# DUF1876 domain-containing protein: nanobody interface, round by round

The binder covers a patch made mostly of neighbouring strands, with loops along one side. The patch is rich in acidic side chains, and has polar groups, a few aliphatic ones and exposed tyrosines among them. A binder here has to answer negative charge and also cover small greasy areas.

The target is a DUF1876 domain-containing protein from Micromonosporaceae, and the binder is a nanobody (VHH). Structures and binding changes alike are what a computational model predicts; none of them has been observed in an experiment.

Target sequence: MTAMKRWNVEILIGEVDNRTYAEAQLYDEIRDDLVGTGQARLRPDEPDIPEIGDEIAVSRALSELGHRLLVAAAGDLEEATHHHVSLER

Starting binder sequence: EVQLVESGGGLVQAGGSLRLSCAASGFTVSNRAMYWYRQAPGKEREWVAAIIVSGIPFYADSVKGRFTISRDNSKNTVYLQMNSLKPEDTAVYYCNVRKPSGDSGIKDYWGQGTQVTVSS

Co-folded model of the target and the binder:
Amino acid sequence: MTAMKRWNVEILIGEVDNRTYAEAQLYDEIRDDLVGTGQARLRPDEPDIPEIGDEIAVSRALSELGHRLLVAAAGDLEEATHHHVSLER
Amino acid sequence: EVQLVESGGGLVQAGGSLRLSCAASGFTVSNRAMYWYRQAPGKEREWVAAIIVSGIPFYADSVKGRFTISRDNSKNTVYLQMNSLKPEDTAVYYCNVRKPSGDSGIKDYWGQGTQVTVSS
């Protein structure tokens, strides 16, 4: 049997006080706590290229989300096997 | 089931203050970005404020400095403190969250709204 699944990640980006904030949230109907966050600081003397701040903040948010997903997987495995699980980074 | 119930609206004189509440059930408010919108008669619904999961607030230019969004996780409730109210703030105010619904869609959930009327 061949099956495909679809997950959705919503990315919110905002700027305040010369910082860009990003949040990447995995939409999963069972789980509602998988969010990665990231930020980037815009220096006063750098070129005004907003996309760079966005890229850095989003990259950091997605990296954290990926890590949180690995942690969730380790926890699920420990429950299924009753053993402690260590994940390599 | 996701439910949002707004309260705290009313009639107030210009320059006055109101605090709106959005009591949420069916999800945890601190795990989602939460939004306030408003809709004046004959106008499209417009965004007012957001509080994202990390707790950073964002505001429309028209309310910056006068409105404050916050949340109380122990009550699963989001607030909008509205100060220095103007007649232009007159509208029905709605709380909003986006969540998965059904097979594959992301759905906006809205409360019933609470009326704010600012008289001169």

Residues are numbered sequentially along each chain shown, not by an antibody scheme.

In the starting model, binder CDR1 supplies Asn31 and Arg32, which reach the target's Gln25 and Asp32. CDR2 runs along target Glu23: Ile52 packs there, and the backbones of Val53 and Ser54 hydrogen-bond to it. Ile56 sits on target Tyr21, and Phe58 on Gly14 and Glu15. In CDR3, Arg98 forms a salt bridge with target Glu10, while Pro100 and Ile106 pack on Tyr27.

Each round edits the running best, which at first is this starting design.

## 1. Round 1: N31Q, A33Y, S54V, R98S

Two edits fall in CDR1, one in CDR2 and one in CDR3. Asn31 hydrogen-bonds to target Gln25 through its backbone and to Asp32 through its side chain, and it packs on Asp32 and Asp33. Ala33 only grazes Leu12. Ser54 hydrogen-bonds to Glu23 with both backbone and side chain, and Arg98 pairs with Glu10.

Once the N31Q, A33Y, S54V, R98S variant is considered, binding of the binder to the target is expected to decrease greatly relative to the running best, which stays unchanged. The model finds no placement it trusts, so there are no new contacts to read. R98S removes a positive charge facing an acidic residue, a plausible contributor, but the four edits cannot be separated.

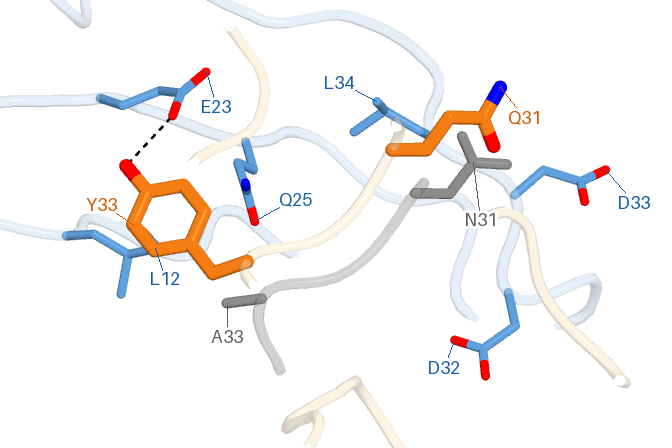
Close-up of N31Q and A33Y near target Leu12, Glu23, Gln25, Asp32 and Asp33, with the old side chains in gray, the new ones in orange and the target's residues in blue. These views use one predicted model apiece and draw its polar contacts as dashes; the discussion ignores those that don't recur across predictions.

## 2. Round 2: T28S, Y35F, V53I, S101V

Thr28 and Tyr35 belong to CDR1, Val53 to CDR2 and Ser101 to CDR3. Val53 does the most here: its backbone hydrogen-bonds to target Glu23 and its side chain packs on Val35. The others make only light contact, Thr28 with Asp32, Tyr35 with Leu12 and Ser101 with Glu29.

Predicted effect on affinity, T28S, Y35F, V53I, S101V: detrimental, though less severely than in round 1. The running best is kept. The variant's pose is too uncertain to show what replaces the old contacts. The swaps are mostly small, and nothing here singles out one of them as the cause.

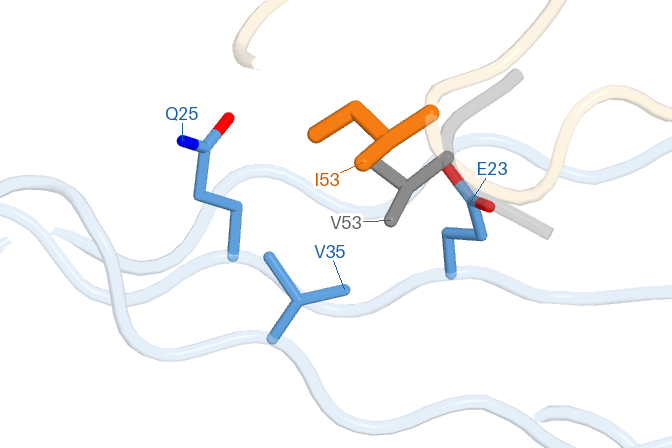
Close-up of V53I beside target Glu23, Gln25 and Val35.

## 3. Round 3: S54A, D103P, S104G, G105I

One edit is in CDR2 and three sit side by side in CDR3. Ser54 hydrogen-bonds to target Glu23 through both backbone and side chain. Asp103, Ser104 and Gly105 have no steady contact with the target.

Consider S54A, D103P, S104G, G105I. Relative to the running best, the predicted affinity of this binder for the target is raised, and all four edits are carried forward. Ala54 keeps the backbone hydrogen bond to Glu23 but loses the one from the side chain. Pro103 now skims Glu29 and Gly104 skims Asn8, while Ile105 still has no steady contact. Elsewhere, the Arg32 side chain gains a hydrogen bond to the backbone of Asp32, and Val53 packs on Glu23 too; Asn31 loses its packing on Asp33, and Arg32 its packing on Tyr27. D103P also removes a negative charge near an acidic surface, which may help, but the gain belongs to the group.

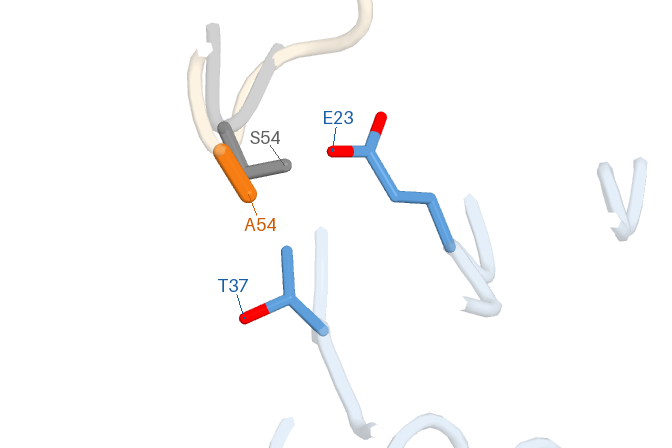
Close-up of S54A with target Glu23 and Thr37.

## 4. Round 4: T28I, V53L, F58L, P103Y

These edits touch all three loops. Thr28 brushes target Asp32. Val53 holds Glu23 through its backbone and packs on Glu23 and Val35. Phe58, in CDR2, packs on Gly14, Glu15 and Tyr21, and Pro103 lightly meets Glu29.

In the prediction, T28I, V53L, F58L, P103Y appears to compromise binding heavily, and the running best does not change. The modelled complex is not settled enough to give new contacts. F58L gives up an aromatic ring that covers several target residues, which may contribute, though three other edits came with it.

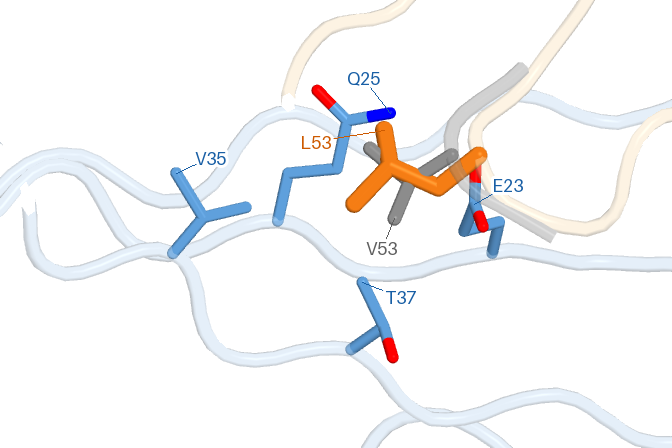
Close-up of V53L with target Glu23, Gln25, Val35 and Thr37.

## 5. Round 5: Y35R, I52R, P103Y, I106S

Tyr35 makes slight contact with target Leu12, and Pro103 with Glu29. The two isoleucines do more: Ile52 in CDR2 packs on Glu23, and Ile106 in CDR3 packs on Tyr27.

Once the Y35R, I52R, P103Y, I106S variant is considered, binding of the binder to the target is expected to decrease greatly relative to the running best, which is retained. No dependable interface emerges for the variant. I106S exchanges a greasy side chain on a tyrosine for a small polar one, a likely loss of packing, but its share is unknown. The arginine at 52 faces an acidic residue, yet that charge match does not rescue the group.

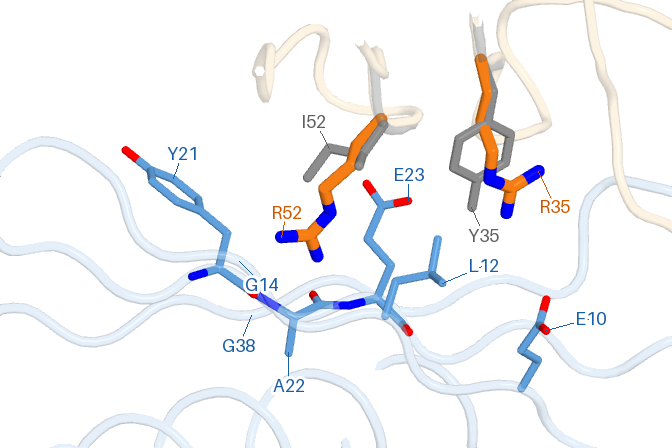
Close-up of I52R and Y35R laid onto the earlier design's pose, with target Glu10, Leu12, Tyr21 and Glu23.

## 6. Round 6: I106V

This is a single edit in CDR3. Ile106 packs on target Tyr27.

Predicted effect on affinity, I106V: beneficial. Valine at 106 joins the running best. Val106 still packs on Tyr27 and now also on Asn8, and the backbone of neighbouring Gly104 gains a hydrogen bond to Asn8. With nothing else changed, the predicted gain can be assigned to this edit. A likely reason is that the slightly smaller side chain lets this part of the loop settle better against Asn8.

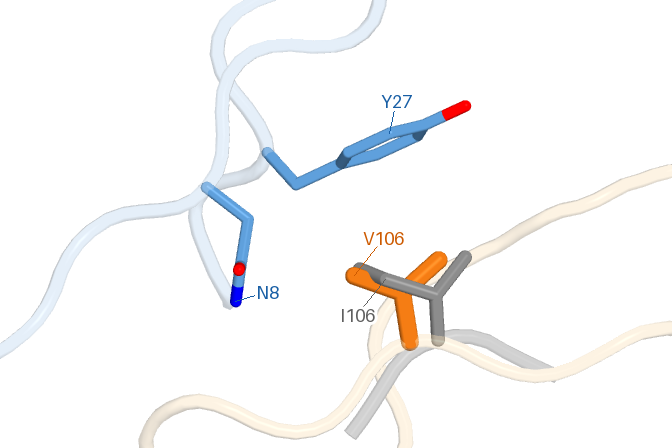
Close-up of I106V with target Asn8 and Tyr27.

## 7. Round 7: Y35F, K99I, G104I

Tyr35 lightly touches target Leu12, and Lys99 in CDR3 does the same to Tyr27. Gly104 matters more, because its backbone hydrogen-bonds to Asn8.

Consider Y35F, K99I, G104I. Relative to the running best, the predicted affinity of this binder for the target is lowered by a wide margin, so none of the three is kept. The model is unsure where the variant sits. G104I places a bulky side chain where there was none, which may disturb the backbone contact with Asn8, but the other two edits could also matter.

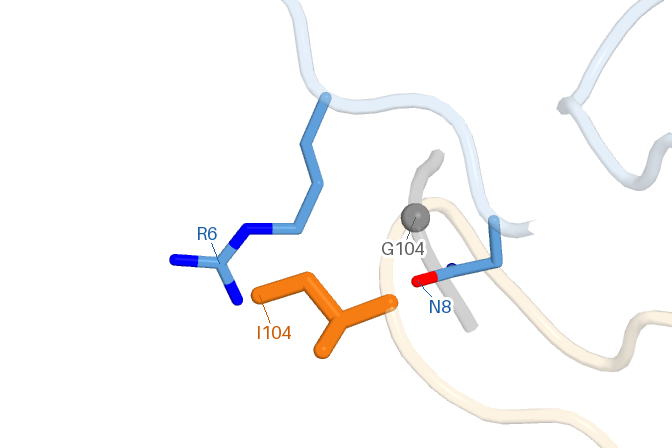
Close-up of G104I with target Arg6 and Asn8.

## 8. Round 8: I52L, I56V, K99G

Two edits lie in CDR2 and one in CDR3. Ile52 packs on target Glu23, Ile56 packs on Tyr21, and Lys99 just reaches Tyr27.

In the prediction, I52L, I56V, K99G appears to boost binding, and the trio is added to the running best. Leu52 packs on Leu12 as well as Glu23, Val56 stays on Tyr21, and Gly99 still makes slight contact with Tyr27. Thr28 gains hydrogen bonds to Asp32 from both backbone and side chain, and Arg32 packs on Tyr27 again. The backbone hydrogen bond from Ala54 to Glu23 is lost. Leu52's added greasy contact with Leu12 may help, but the gain is shared among three edits.

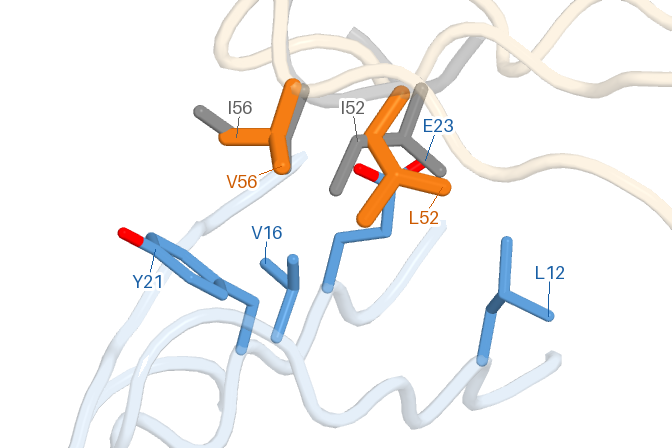
Close-up of I52L and I56V with target Leu12, Val16, Tyr21 and Glu23.

## 9. Round 9: I105L

Ile105, in CDR3, sits at the fringe of the interface and barely meets target Asn8.

Once the I105L variant is considered, binding of the binder to the target is expected to stay about level with the running best, which keeps isoleucine. Leu105 has the same slight contact with Asn8. The two side chains are alike in size and greasiness, so a small effect at the fringe is unsurprising.

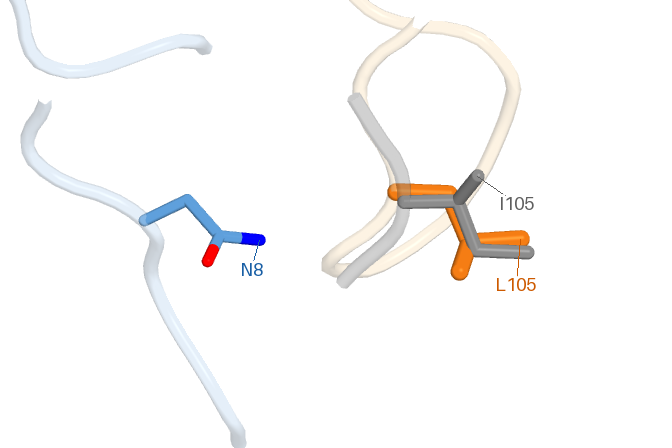
Close-up of I105L with target Asn8.

## 10. Round 10: L52I

This edit returns CDR2 position 52 to its original residue. Leu52 packs on target Leu12 and Glu23.

Effect on affinity, L52I: essentially none expected. The running best keeps leucine. Ile52 packs on Tyr21 and Glu23, so one greasy neighbour replaces another, which may be why the balance holds. It also suggests that leucine at 52 was not, by itself, the main source of the gain in round 8.

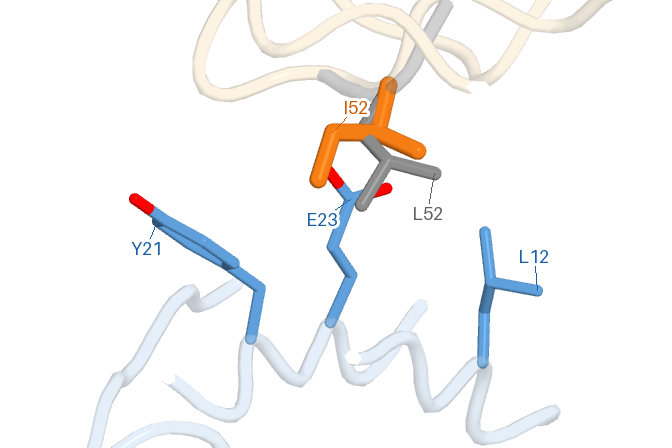
Close-up of L52I with target Leu12, Tyr21 and Glu23.

## 11. Round 11: R32N, Y35E, A54R, P100Y

Arg32 in CDR1 packs on target Gln25, Tyr27 and Asp32, and its side chain hydrogen-bonds to Gln25 and to the backbone of Asp32. Pro100 in CDR3 packs on Tyr27, Asp28 and Glu29. Tyr35 grazes Leu12, and Ala54 grazes Glu23 and Thr37.

Consider R32N, Y35E, A54R, P100Y. Relative to the running best, the predicted affinity of this binder for the target is lowered severely, and the running best stands. The pose is not reliable enough to list replacements. R32N and Y35E together make the binder less positive against an acidic patch, a plausible part of the loss, not a proven one.

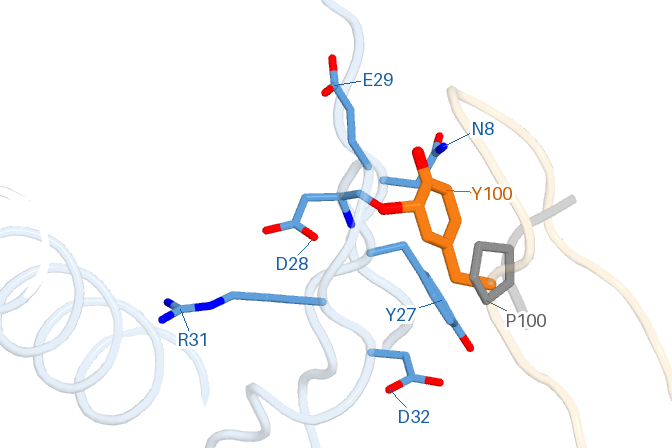
Close-up of P100Y with target Tyr27, Asp28, Glu29 and Asp32.

## 12. Round 12: F27V, Y35W, V53P, A54P

Phe27 and Tyr35, both in CDR1, make light contact with target Asp32 and Leu12. In CDR2, Val53 hydrogen-bonds to Glu23 through its backbone and packs on Glu23, Val35 and Thr37, while Ala54 grazes Glu23 and Thr37.

In the prediction, F27V, Y35W, V53P, A54P appears to compromise binding strongly, and the edits are dropped. The model cannot place the variant with confidence. Proline has no backbone N–H to offer and is stiff, so two in a row may upset a stretch that relies on its backbone. The CDR1 edits remain possible contributors.

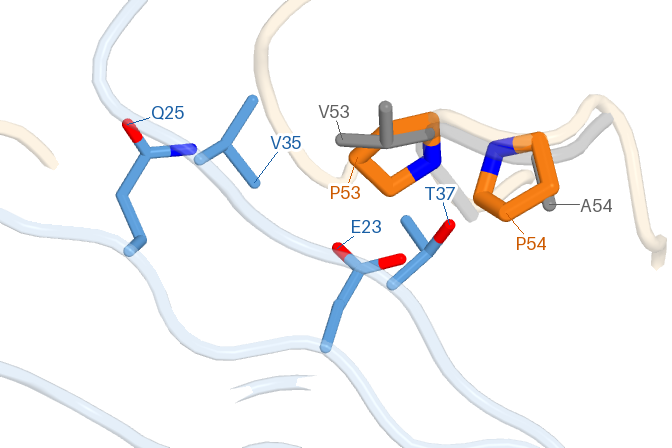
Close-up of V53P and A54P laid onto the earlier design's pose, with target Glu23, Gln25, Val35 and Thr37.

## 13. Round 13: R98L

Arg98 in CDR3 forms a salt bridge with target Glu10 and packs on Glu10 and Tyr27. It is the only residue edited.

Once the R98L variant is considered, binding of the binder to the target is expected to decrease greatly relative to the running best, which keeps arginine. Leu98 still packs on Glu10 and Tyr27, but the salt bridge is gone. Arg32 also loses its hydrogen bond to Gln25 and its packing on Gln25 and Tyr27, while the backbone of Ala54 regains a hydrogen bond to Glu23. The likely reason is the lost positive charge opposite Glu10, since packing at this position survives.

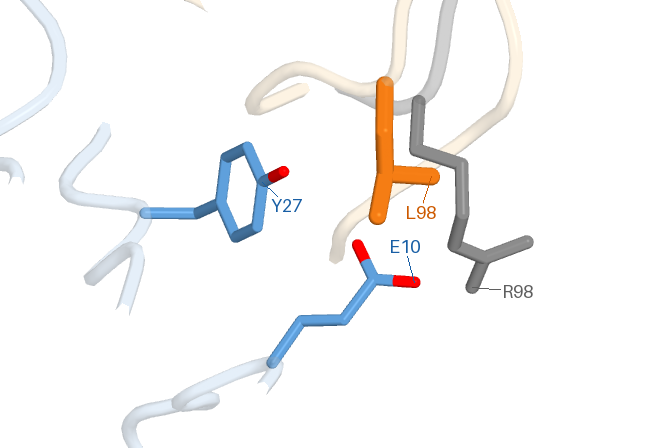
Close-up of R98L with target Glu10 and Tyr27.

## 14. Round 14: F27Y, A33I, P103I, G104P

Phe27 lightly touches target Asp32, Ala33 touches Leu12 and Glu23, and Pro103 touches Glu29. The backbone of Gly104 hydrogen-bonds to Asn8.

Predicted effect on affinity, F27Y, A33I, P103I, G104P: strongly detrimental. The running best is unchanged. No trustworthy arrangement comes out of the model. A33I adds bulk at a snug position and G104P stiffens the loop beside Asn8; either might hurt, and the round cannot say which.

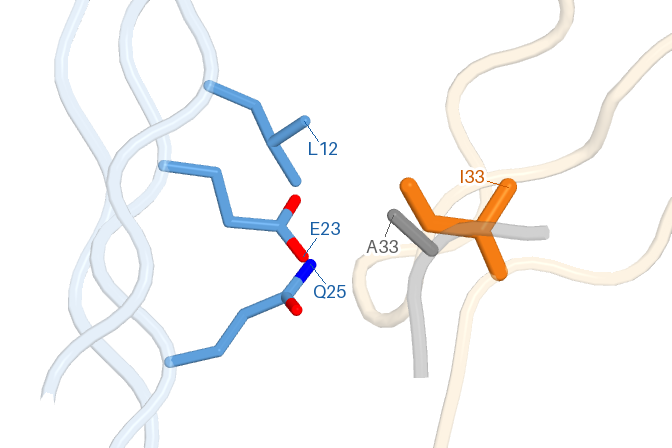
Close-up of A33I with target Leu12, Glu23 and Gln25.

## 15. Round 15: R32Y, V53A, G99R, I105G

Arg32 packs on target Gln25, Tyr27 and Asp32, with side-chain hydrogen bonds to Gln25 and the backbone of Asp32. Val53 uses its backbone to hold Glu23 and packs on Glu23, Val35 and Thr37. Gly99 is lightly against Tyr27, and Ile105 against Asn8.

Consider R32Y, V53A, G99R, I105G. Relative to the running best, the predicted affinity of this binder for the target is much lowered, and nothing carries over. Tyr32 keeps the packing but makes neither hydrogen bond. Ala53 keeps only its backbone bond to Glu23. Arg99 skims Tyr27 and Asp32, and Gly105 still grazes Asn8. Ala54 gains a backbone hydrogen bond to Glu23, Thr28 loses its side-chain bond to Asp32, and Arg98 no longer packs on Tyr27. Lost charge at 32 and lost bulk at 53 both fit the result, without being separable.

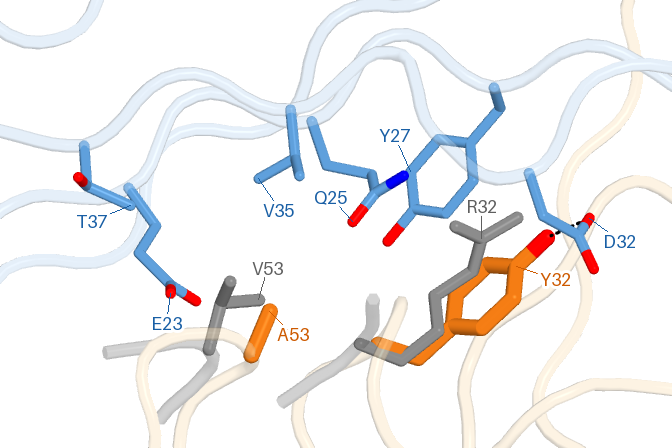
Close-up of R32Y and V53A with target Glu23, Gln25, Tyr27, Asp32 and Val35.

## 16. Round 16: L52N, A54Y, V106N

Leu52 packs on target Leu12 and Glu23, and Val106 on Asn8 and Tyr27. Between them in sequence, Ala54 makes slight contact with Glu23 and Thr37.

In the prediction, L52N, A54Y, V106N appears to compromise binding by a large margin, and the running best remains. The variant's interface stays unresolved. Two greasy side chains become polar amides, which probably costs packing, though the much larger residue at 54 may matter as well.

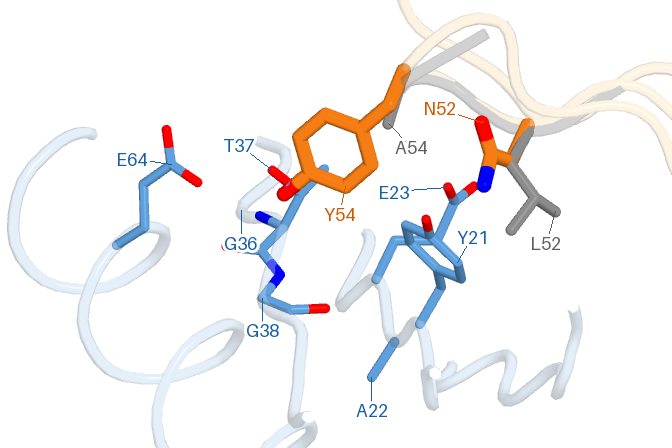
Close-up of A54Y and L52N laid onto the earlier design's pose, with target Tyr21, Glu23 and Thr37.

## 17. Round 17: F27H, L52E, A54V, V56I

Phe27 only brushes target Asp32, and Ala54 only brushes Glu23 and Thr37. Leu52 packs on Leu12 and Glu23, and Val56 packs on Tyr21.

Once the F27H, L52E, A54V, V56I variant is considered, binding of the binder to the target is expected to decrease greatly relative to the running best, which is kept as it was. The new contacts cannot be read with any confidence. L52E sets a negative charge near the target's own Glu23, so repulsion is a reasonable suspect among the four edits.

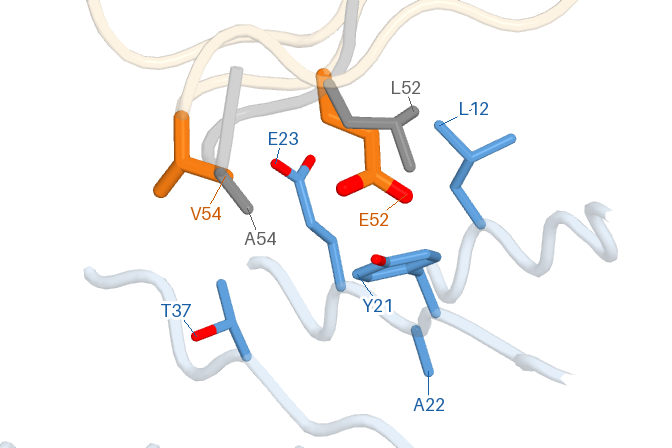
Close-up of L52E and A54V with target Leu12, Tyr21, Glu23 and Thr37.

## 18. Round 18: V56I, R98L, G99D, P100L

Val56 packs on target Tyr21. In CDR3, Arg98 pairs with Glu10 and packs on Glu10 and Tyr27, Gly99 slightly touches Tyr27, and Pro100 packs on Tyr27, Asp28 and Glu29.

Predicted effect on affinity, V56I, R98L, G99D, P100L: detrimental, and by a lot. The running best holds. The model offers no firm pose. R98L alone already carried a large predicted loss in round 13, so it probably accounts for much of this one; G99D adds negative charge near an acidic surface and may worsen it.

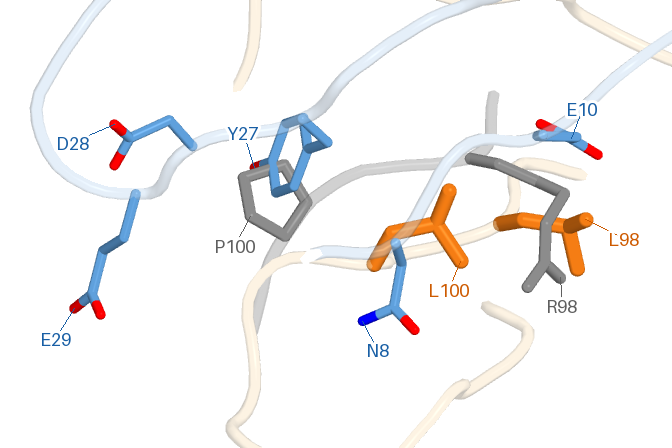
Close-up of P100L and R98L with target Glu10, Tyr27, Asp28 and Glu29.

## 19. Round 19: N31S, L52I, A54S, G104D

Asn31 hydrogen-bonds to target Gln25 through its backbone and to Asp32 through its side chain, reaching the backbone of Asp32 too, and it packs on Asp32 and Asp33. Leu52 packs on Leu12 and Glu23, Ala54 grazes Glu23 and Thr37, and the backbone of Gly104 bonds to Asn8.

Consider N31S, L52I, A54S, G104D. Relative to the running best, the predicted affinity of this binder for the target is lowered, though not drastically, and the running best stays. Ser31 keeps the backbone bond to Gln25 but its side chain now bonds to Asp33. Ile52 packs on Glu23 alone, and Ser54 bonds to Glu23 through backbone and side chain. Asp104 packs on Arg6 and keeps the backbone bond to Asn8, and the backbone of Gly102 gains a bond to Glu29. Meanwhile Arg32 loses its contacts with Gln25 and its bond to the backbone of Asp32. That weakened CDR1 anchoring may outweigh the added bonds; L52I alone was neutral in round 10.

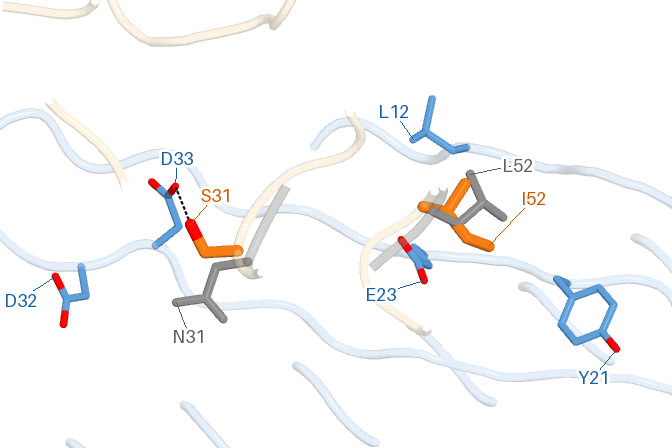
Close-up of N31S and L52I with target Leu12, Tyr21, Glu23, Asp32 and Asp33.

## The final design

The overall best is the design as it stood after round 8, carrying S54A, D103P, S104G, G105I, I106V, I52L, I56V and K99G. Its predicted binding is far better than the starting design's, and its modelled interface is confident.

Final binder sequence: EVQLVESGGGLVQAGGSLRLSCAASGFTVSNRAMYWYRQAPGKEREWVAAILVAGVPFYADSVKGRFTISRDNSKNTVYLQMNSLKPEDTAVYYCNVRGPSGPGIVKDYWGQGTQVTVSS

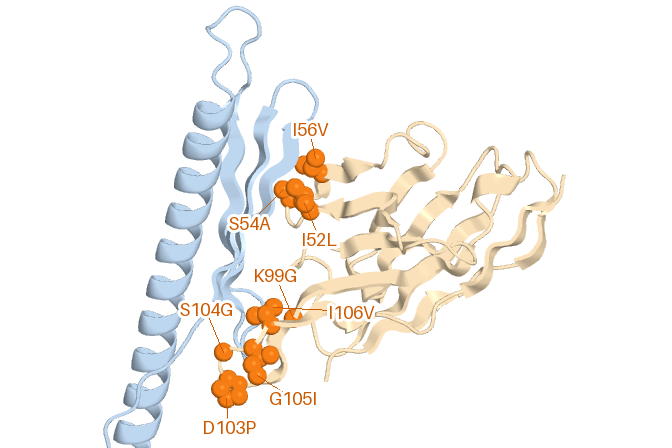
The whole final complex, with the target in pale blue, the binder in pale orange and the side chains that differ from the start as orange spheres.

## What this target wants from a binder

The clearest lesson is at 98, where the predictions favor arginine facing target Glu10: leucine alone keeps the packing and still loses heavily. Arginine at 32 also looks valuable beside Gln25, Tyr27 and Asp32, but asparagine and tyrosine were tried there only in company. Asn31 is similar, with glutamine and serine both appearing in losing groups.

Position 52 favors a mid-sized greasy side chain. Leucine and isoleucine are predicted to be equivalent, while arginine, asparagine and glutamate appear only in losing groups. Valine at 53 is the safe choice, since no tested replacement came out ahead. Small alanine at 54 and valine at 56 belong to improved groups, without individual proof. Phe58 is best left alone.

In CDR3, valine at 106 is predicted to beat isoleucine against Asn8 and Tyr27, and polar replacements came only with losses. Glycine at 104 suits the backbone contact with Asn8, and proline at 100 covers Tyr27 and its acidic neighbours; their replacements all sat in losing groups. Position 105 tolerates isoleucine or leucine.

Overall, the predictions favor positive charge facing the acidic residues, compact greasy side chains over Leu12, Tyr21 and Tyr27, and an undisturbed CDR2 backbone along Glu23. They advise against removing Arg98 and, more tentatively, against adding negative charge or bulk where the fit is already close.